The target is an Ig-like domain-containing protein.

Target sequence: MLTSTTPEDLAAAGQDGTYRCWATAYPLHETSSIPLGAHDATSPRLALRWLRERTRNVTDQLDMAYAQPGRYWLRDETEHERALAYLTTSTAYQLTLHDENTRYVLVAYPPGVTS

Starting nanobody, numbered sequentially: QVQLVESGGGLVQPGGSLRLSCAASGSISSLALVGWYRQAPGEQRESVASMLDNGNTNYADSVKGRFTISRDNAKNTVALQMNSLKPEDTAVYYCHAIDTRGYRLTAYWGQGTQVTVSS

Structure prediction before any mutation:
């Protein structure tokens, strides 16, 4: 699998369009949601970059015990490769974080989906 | 559960306009994303326009400036205004929505409405 991949091969293998990224907070006892930002990325790698930045921002606001899953995710290179594989193959990627009364959902959604 | 039903498709000449509408059986104000995808014969289904729950919109490059997505939460509908239509816009158009309130992301699709742009 280390056969040469030219820039044109990568462009042809990638999907035209936008990887829509967003984060939302869902307070446990409320029906409304709180938008936590959005970004339109042009590639899976840029989508993952945004997800990592937003995950860091959310994680930094959590109390230490609740922050651990986000901290682990930020260091988990194998999981990041899995996220890239999802996005490259038109599969949405979702990460969920929480504190005692709020759930935080972060999504990268590819321009073409295989559903 | 949300059910989505499209209407407004049809045959139109190049340069013409159509307005697609999507009626939802459940509230769309709580959905993370609503939008429109399209699929031409032999092609993959591709994003055309979408709107996040905060109003942020995105359009495929091929339709920017010609198509406009809008949402009416009171009527529980999503619309796609299509102007300056071209033959390459010919496709089945699907209403689409994403719900992220559950444990796993849920995708909803309508049945599709045909748009044909031909002389």
């Amino acid at each position: 699998m280390l056969t040469s991949t030219t820039p044109e091969d990568l462009a042809a293998a990638g999907q035209d369009g936008t990887y829509r990224c967003w984060a939302t907070a869902y307070p446990l006892h409320e029906t409304s949601s709180i938008p936590l930002g959005a970004h339109d990325a042009t590639s899976p790698r840029l989508a993952l970059r945004w997800l990592r930045e937003r995950t860091r921002n959310v994680t930094d606001q959590l109390d230490m015990a609740y922050a651990q899953p986000g901290r682990y995710w930020l260091r988990d290179e194998t999981e990041h490769e899995r996220a890239l594989a999802y996005l490259t193959t038109s599969t949405a990627y979702q990460l969920t974080l929480h504190d005692e009364n709020t759930r935080y959902v972060l999504v990268a959604y590819p321009p073409g989906v295989t559903s | 559960q949300v059910q989505l039903v499209e209407s407004g498709g049809g045959l139109v000449q190049p340069g013409g306009s159509l307005r697609l509408s999507c009626a939802a059986s459940g509230s769309i104000s709580s959905l993370a994303l609503v939008g429109w995808y399209r699929q031409a014969p032999g092609e993959q289904r591709e994003s055309v326009a979408s709107m996040l729950d905060n109003g942020n919109t995105n359009y495929a490059d091929s339709v920017k400036g010609r198509f406009t997505i809008s949402r009416d939460n009171a009527k529980n509908t999503v619309a796609l205004q299509m102007n300056s239509l071209k033959p390459e816009d010919t496709a089945v158009y699907y209403c689409h929505a994403i719900d992220t309130r559950g444990y796993r992301l849920t995708a909803y699709w309508g049945q599709g409405t045909q748009v044909t742009v031909s002389s």

All structures and changes in binding described here were predicted, not measured.

## Trial 1: Arg104

With p.Arg104Lys in CDR3, predicted binding improved, and the variant became the incumbent. Both side chains only grazed target Gln94, but binder Gly102 gained a backbone hydrogen bond to target Arg103, suggesting an indirect benefit.

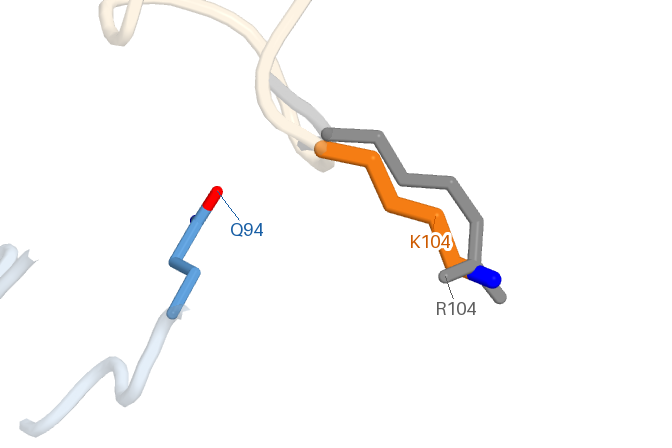
Close-up of p.Arg104Lys, with the old side chain gray, the new one orange and target Gln94 blue. Each close-up shows one of several predicted models, with close polar atoms joined by dashes; the description keeps to bonds found in a majority of the models.

## Trial 2: Tyr103

The CDR3 mutation p.Tyr103Trp lowered predicted affinity. Tyrosine had brushed target Gln94 and Arg103; tryptophan brushed only Gln94, and the binder shifted. Hydrogen bonds formed elsewhere to target Tyr26, Gln94 and Tyr109, but apparently did not offset contacts lost with Arg20, Trp22 and Pro111.

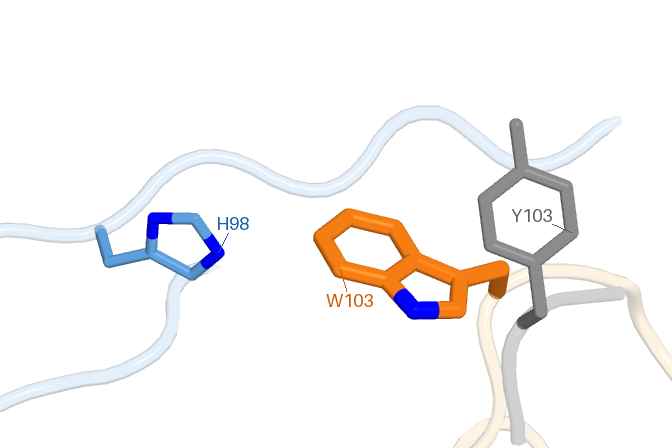
The mutation p.Tyr103Trp with target His98, the old binder overlaid on the new pose.

## Trial 3: Thr100

In CDR3, p.Thr100Met was predicted to weaken binding greatly. Methionine packed against target Trp22, Tyr26, Val105 and Val107 but gave up threonine's hydrogen bond to Tyr26, while binder Arg101 and Gly102 each lost a contact. Hydrophobic bulk seemed a poor substitute for that bond.

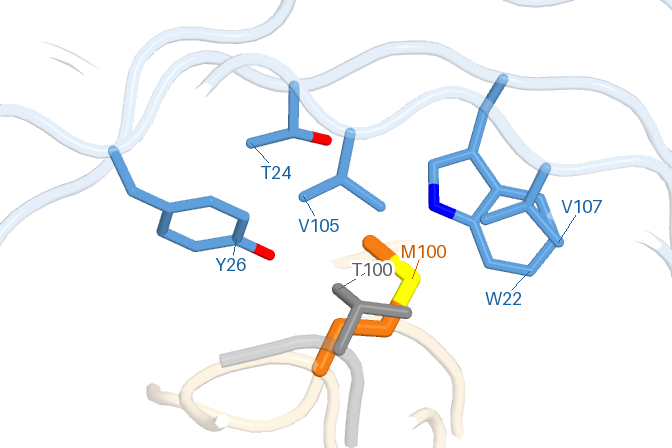
The mutation p.Thr100Met with target Trp22, Tyr26, Val105 and Val107.

## Trial 4: Tyr103

Predicted binding was reduced by p.Tyr103Asn. Like tryptophan, asparagine kept only a glancing contact with target Gln94 and brought the same gains and losses elsewhere. Since larger and smaller replacements behaved alike, tyrosine may have helped position CDR3.

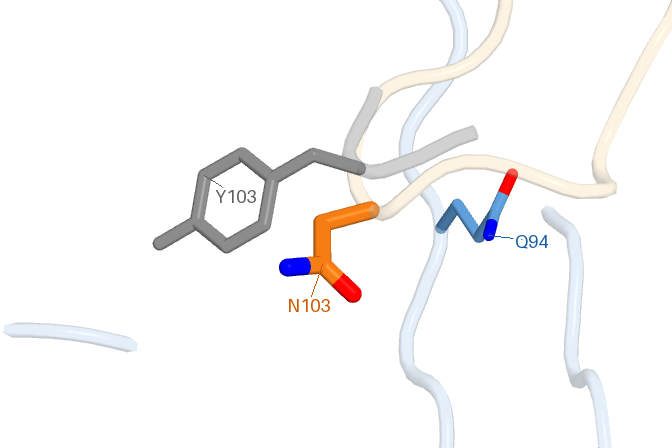
The mutation p.Tyr103Asn with target Gln94, the old binder overlaid on the new pose.

## Trial 5: Leu31, Ile98 and Thr100

Spanning CDR1 and CDR3, p.Leu31Phe/p.Ile98Leu/p.Thr100Asp increased predicted affinity, and all three joined Lys104 in the incumbent. Binder position 31 had no stable contact before or after, and Leu98 lay against target Trp22 and Tyr109 as isoleucine had. Aspartate kept the hydrogen bond to target Tyr26, added one to Trp22, and packed against Tyr26 and Val105. A carboxylate can accept bonds from both a tyrosine hydroxyl and an indole NH, a plausible advantage, although no mutation was isolated.

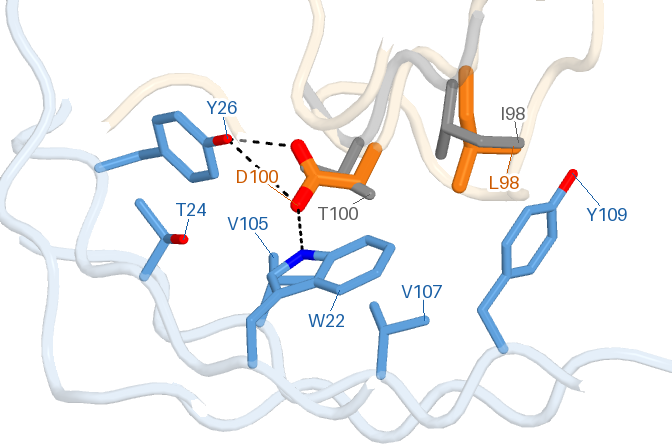
The mutations p.Ile98Leu/p.Thr100Asp with target Trp22, Tyr26, Val105 and Tyr109.

## Trial 6: Gly102

After p.Gly102Pro in CDR3, predicted affinity was much lower. Glycine had lightly touched target Gln94 and Arg103, whereas the variant could not be placed reliably. Proline's ring restricts the backbone and may have prevented the required loop shape.

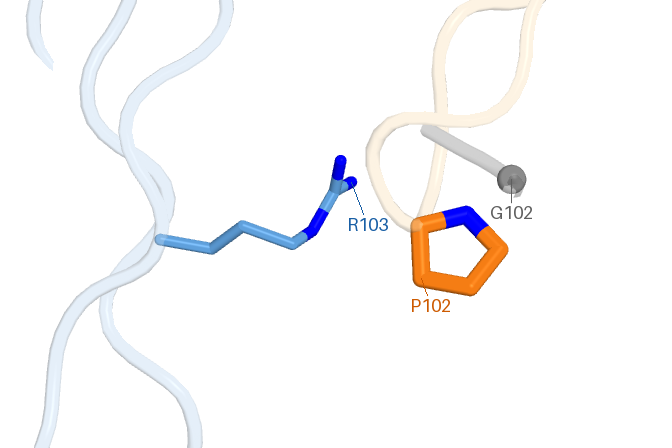
The mutation p.Gly102Pro, overlaid on the earlier pose, with target Arg103.

## Trial 7: Leu33, Leu52 and Asp53

The CDR1 and CDR2 combination p.Leu33Met/p.Leu52Phe/p.Asp53Trp was predicted to bind far worse. Binder Leu33 had rested against target Trp22 and Tyr109, and binder Leu52 against target Arg20 and Trp22; the aspartate had skimmed target Ser33. No dependable pose emerged, possibly through crowding, and the individual effects could not be separated.

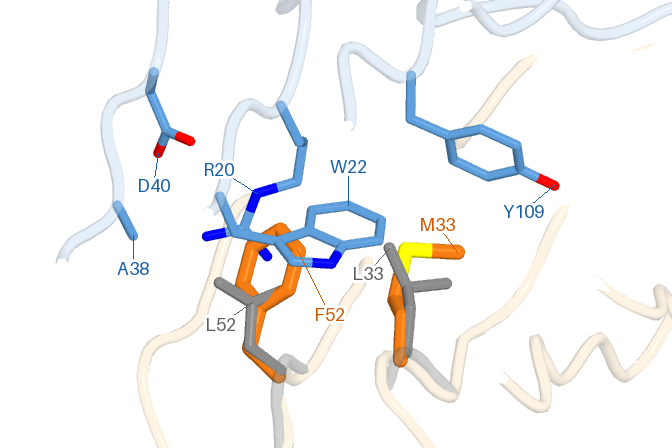
The mutations p.Leu33Met/p.Leu52Phe, overlaid on the earlier pose, with target Arg20, Trp22 and Tyr109.

## Trial 8: Ala32, Asp100 and Arg101

With p.Ala32Leu/p.Asp100Ser/p.Arg101Tyr in CDR1 and CDR3, predicted binding was sharply reduced. The original residues had together engaged target Trp22, Tyr26, Arg103 and Val105. The variant had no reliable placement, leaving it unclear which change mattered.

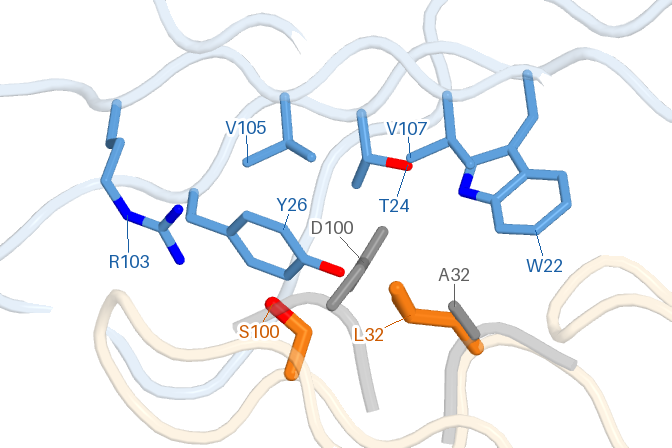
The mutations p.Ala32Leu/p.Asp100Ser, overlaid on the earlier pose, with target Trp22, Tyr26 and Val105.

## Trial 9: Leu52, Leu98 and Asp100

Across CDR2 and CDR3, p.Leu52Ile/p.Leu98Phe/p.Asp100Ile decreased predicted affinity steeply. All three original residues had contacted target Trp22, and no convincing complex remained. Reshaping the packing around that ring while removing its hydrogen-bond partner may have been too disruptive.

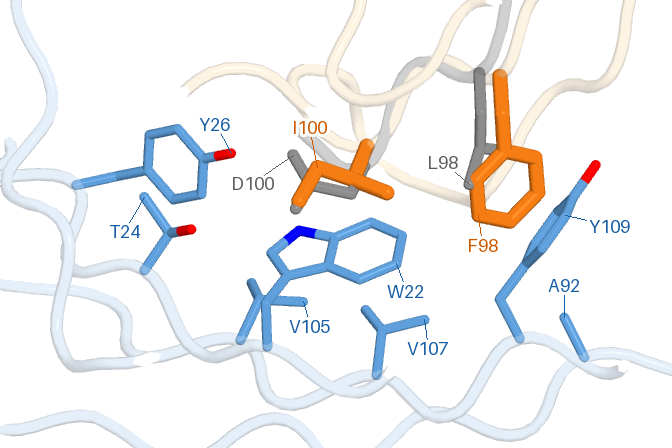
The mutations p.Leu98Phe/p.Asp100Ile with target Trp22, Tyr26 and Tyr109.

## Trial 10: Arg101

Alone, p.Arg101Tyr was predicted to weaken binding severely. This CDR3 arginine had lain against target Tyr26 and made a backbone hydrogen bond to target Arg103. Tyrosine left the pose uncertain, perhaps because a rigid ring could not mimic the flexible, charged chain. This mutation could have sufficed for the loss in trial 8.

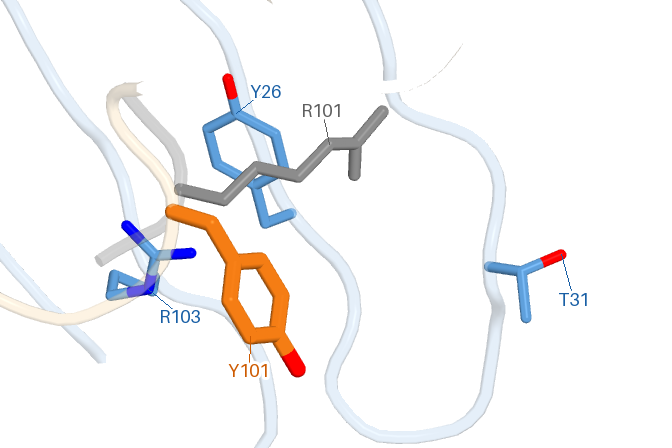
The mutation p.Arg101Tyr with target Tyr26, Thr31 and Arg103.

## Trial 11: Asn56

In CDR2, p.Asn56Gly left predicted binding essentially unchanged and was not kept. Glycine preserved the backbone hydrogen bond to target Arg20 but lost the side-chain one, and binder Ser47 stopped packing against target Pro111. The asparagine side chain apparently contributed little.

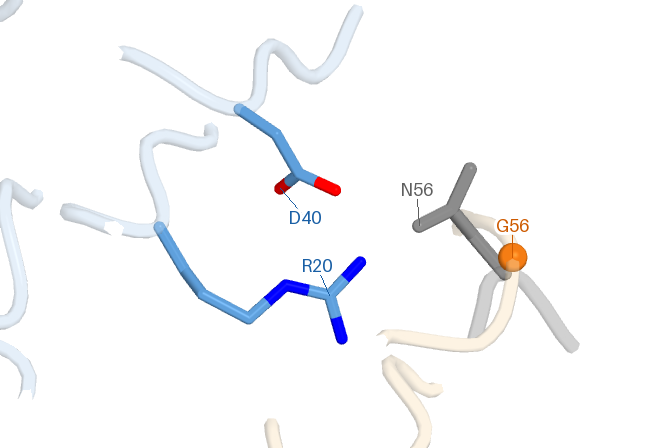
The mutation p.Asn56Gly with target Arg20 and Asp40.

## Trial 12: Arg101

The p.Arg101Leu variant had far lower predicted affinity. With leucine replacing the arginine that had leaned on target Tyr26, no trustworthy pose was found. As with tyrosine, nonpolar surface seemed insufficient, suggesting a role for arginine's reach or charge.

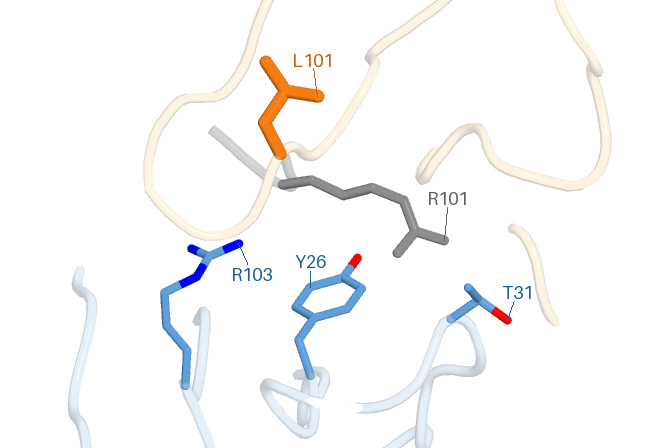
The mutation p.Arg101Leu, overlaid on the earlier pose, with target Tyr26, Thr31 and Arg103.

## Trial 13: Leu33

Introducing p.Leu33Pro into CDR1 greatly reduced predicted binding. Leucine had bridged target Trp22 and Tyr109, while the variant's placement was unresolved. Proline is shorter and lacks a backbone NH, so both packing and local structure may have suffered.

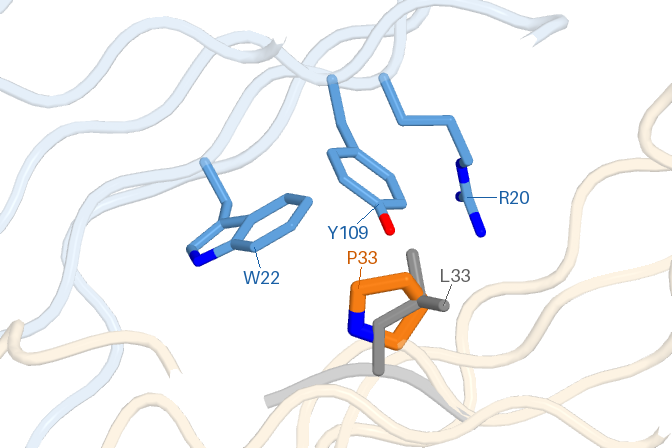
The mutation p.Leu33Pro, overlaid on the earlier pose, with target Arg20, Trp22 and Tyr109.

## Trial 14: Asp100

For p.Asp100Asn in CDR3, predicted affinity decreased sharply. Aspartate had hydrogen-bonded to target Trp22 and Tyr26; the similarly sized asparagine yielded no credible pose. It removes the charge and turns one acceptor into a donor. Because neutral threonine had been accommodated earlier, the precise bonding arrangement may have mattered as well as charge.

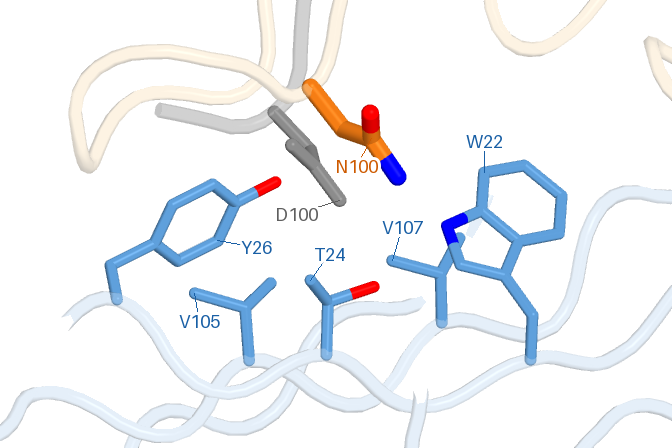
The mutation p.Asp100Asn with target Trp22, Tyr26 and Val105.

## Trial 15: Leu52

On its own, p.Leu52Phe in CDR2 was predicted to bind much worse. Leucine had fitted against target Arg20 and Trp22, and the variant could not be positioned with confidence. The aromatic ring was probably too bulky, which could also account for trial 7.

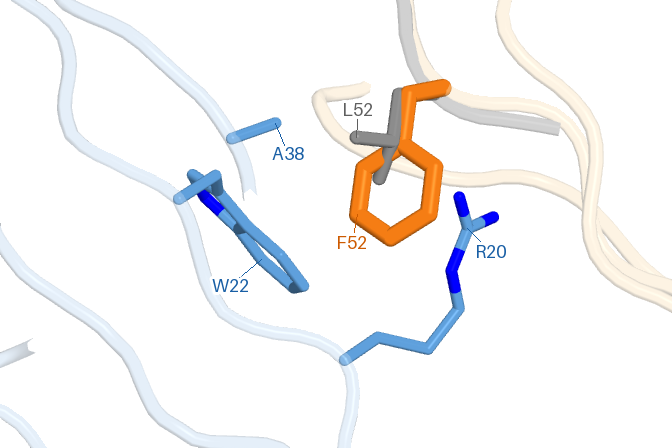
The mutation p.Leu52Phe, overlaid on the earlier pose, with target Arg20, Trp22 and Ala38.

## Trial 16: Asn58

With p.Asn58Ile in CDR2, predicted binding was heavily reduced. Asparagine had hydrogen-bonded to target Thr18 and Asp40 and packed against both and Arg20. Isoleucine's side chain cannot form such bonds, a likely reason that no secure pose remained.

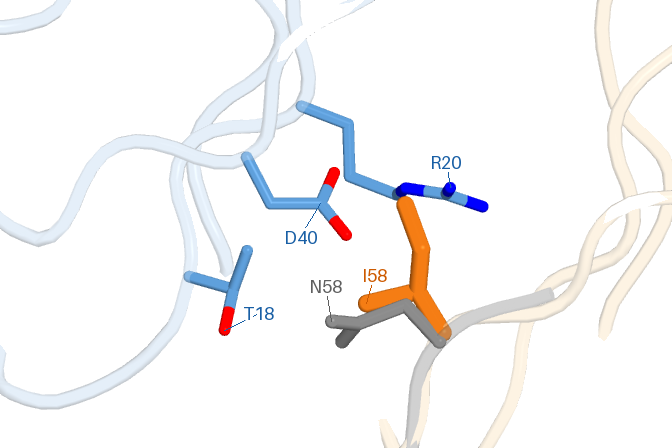
The mutation p.Asn58Ile, overlaid on the earlier pose, with target Thr18, Arg20 and Asp40.

## Trial 17: Ala107

The CDR3 mutation p.Ala107Leu was predicted to strengthen binding and entered the incumbent. Alanine had made no lasting contact, whereas the longer leucine reached target Ser115. This packing apparently outweighed the loss of binder Ser47's backbone hydrogen bond and packing with target Pro111.

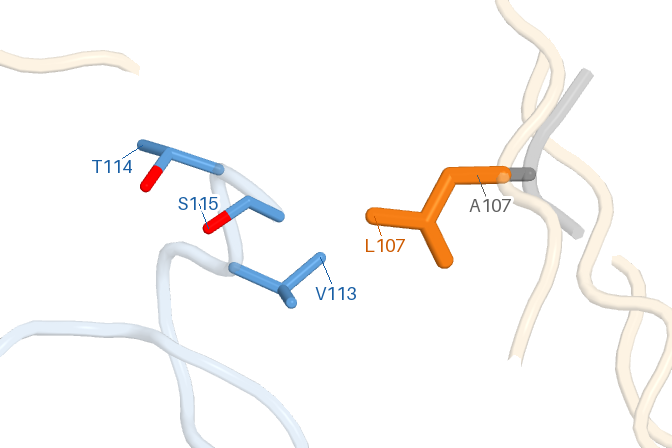
The mutation p.Ala107Leu with target Val113, Thr114 and Ser115.

## What the predictions favored

The best design carried p.Leu31Phe/p.Ile98Leu/p.Thr100Asp/p.Arg104Lys/p.Ala107Leu. It had a confidently modelled interface and far higher predicted affinity than the starting nanobody.

Final sequence: QVQLVESGGGLVQPGGSLRLSCAASGSISSFALVGWYRQAPGEQRESVASMLDNGNTNYADSVKGRFTISRDNAKNTVALQMNSLKPEDTAVYYCHALDDRGYKLTLYWGQGTQVTVSS

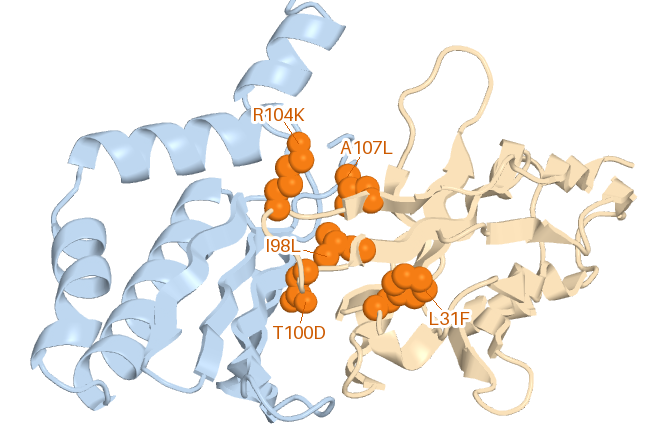
The final complex, with the target pale blue, the binder pale orange and the mutated side chains as orange spheres.

The predictions favored a binder that covered the target's strand residues Arg20, Trp22, Tyr26 and Tyr109. Leucines at binder positions 33, 52 and 98 supplied aliphatic packing around target Trp22. Polar sites called for specific partners: binder Asp100 for target Trp22 and Tyr26, binder Arg101 alongside that tyrosine, and binder Asn58 for target Thr18 and Asp40. Further along CDR3, Gly102, Tyr103 and Lys104 were preferred despite little direct contact, and Leu107 extended the interface.

The predictions argued against proline at binder positions 33 and 102, phenylalanine at 52, isoleucine at 58, methionine or even asparagine at 100, tyrosine or leucine at 101, and tryptophan or asparagine at 103.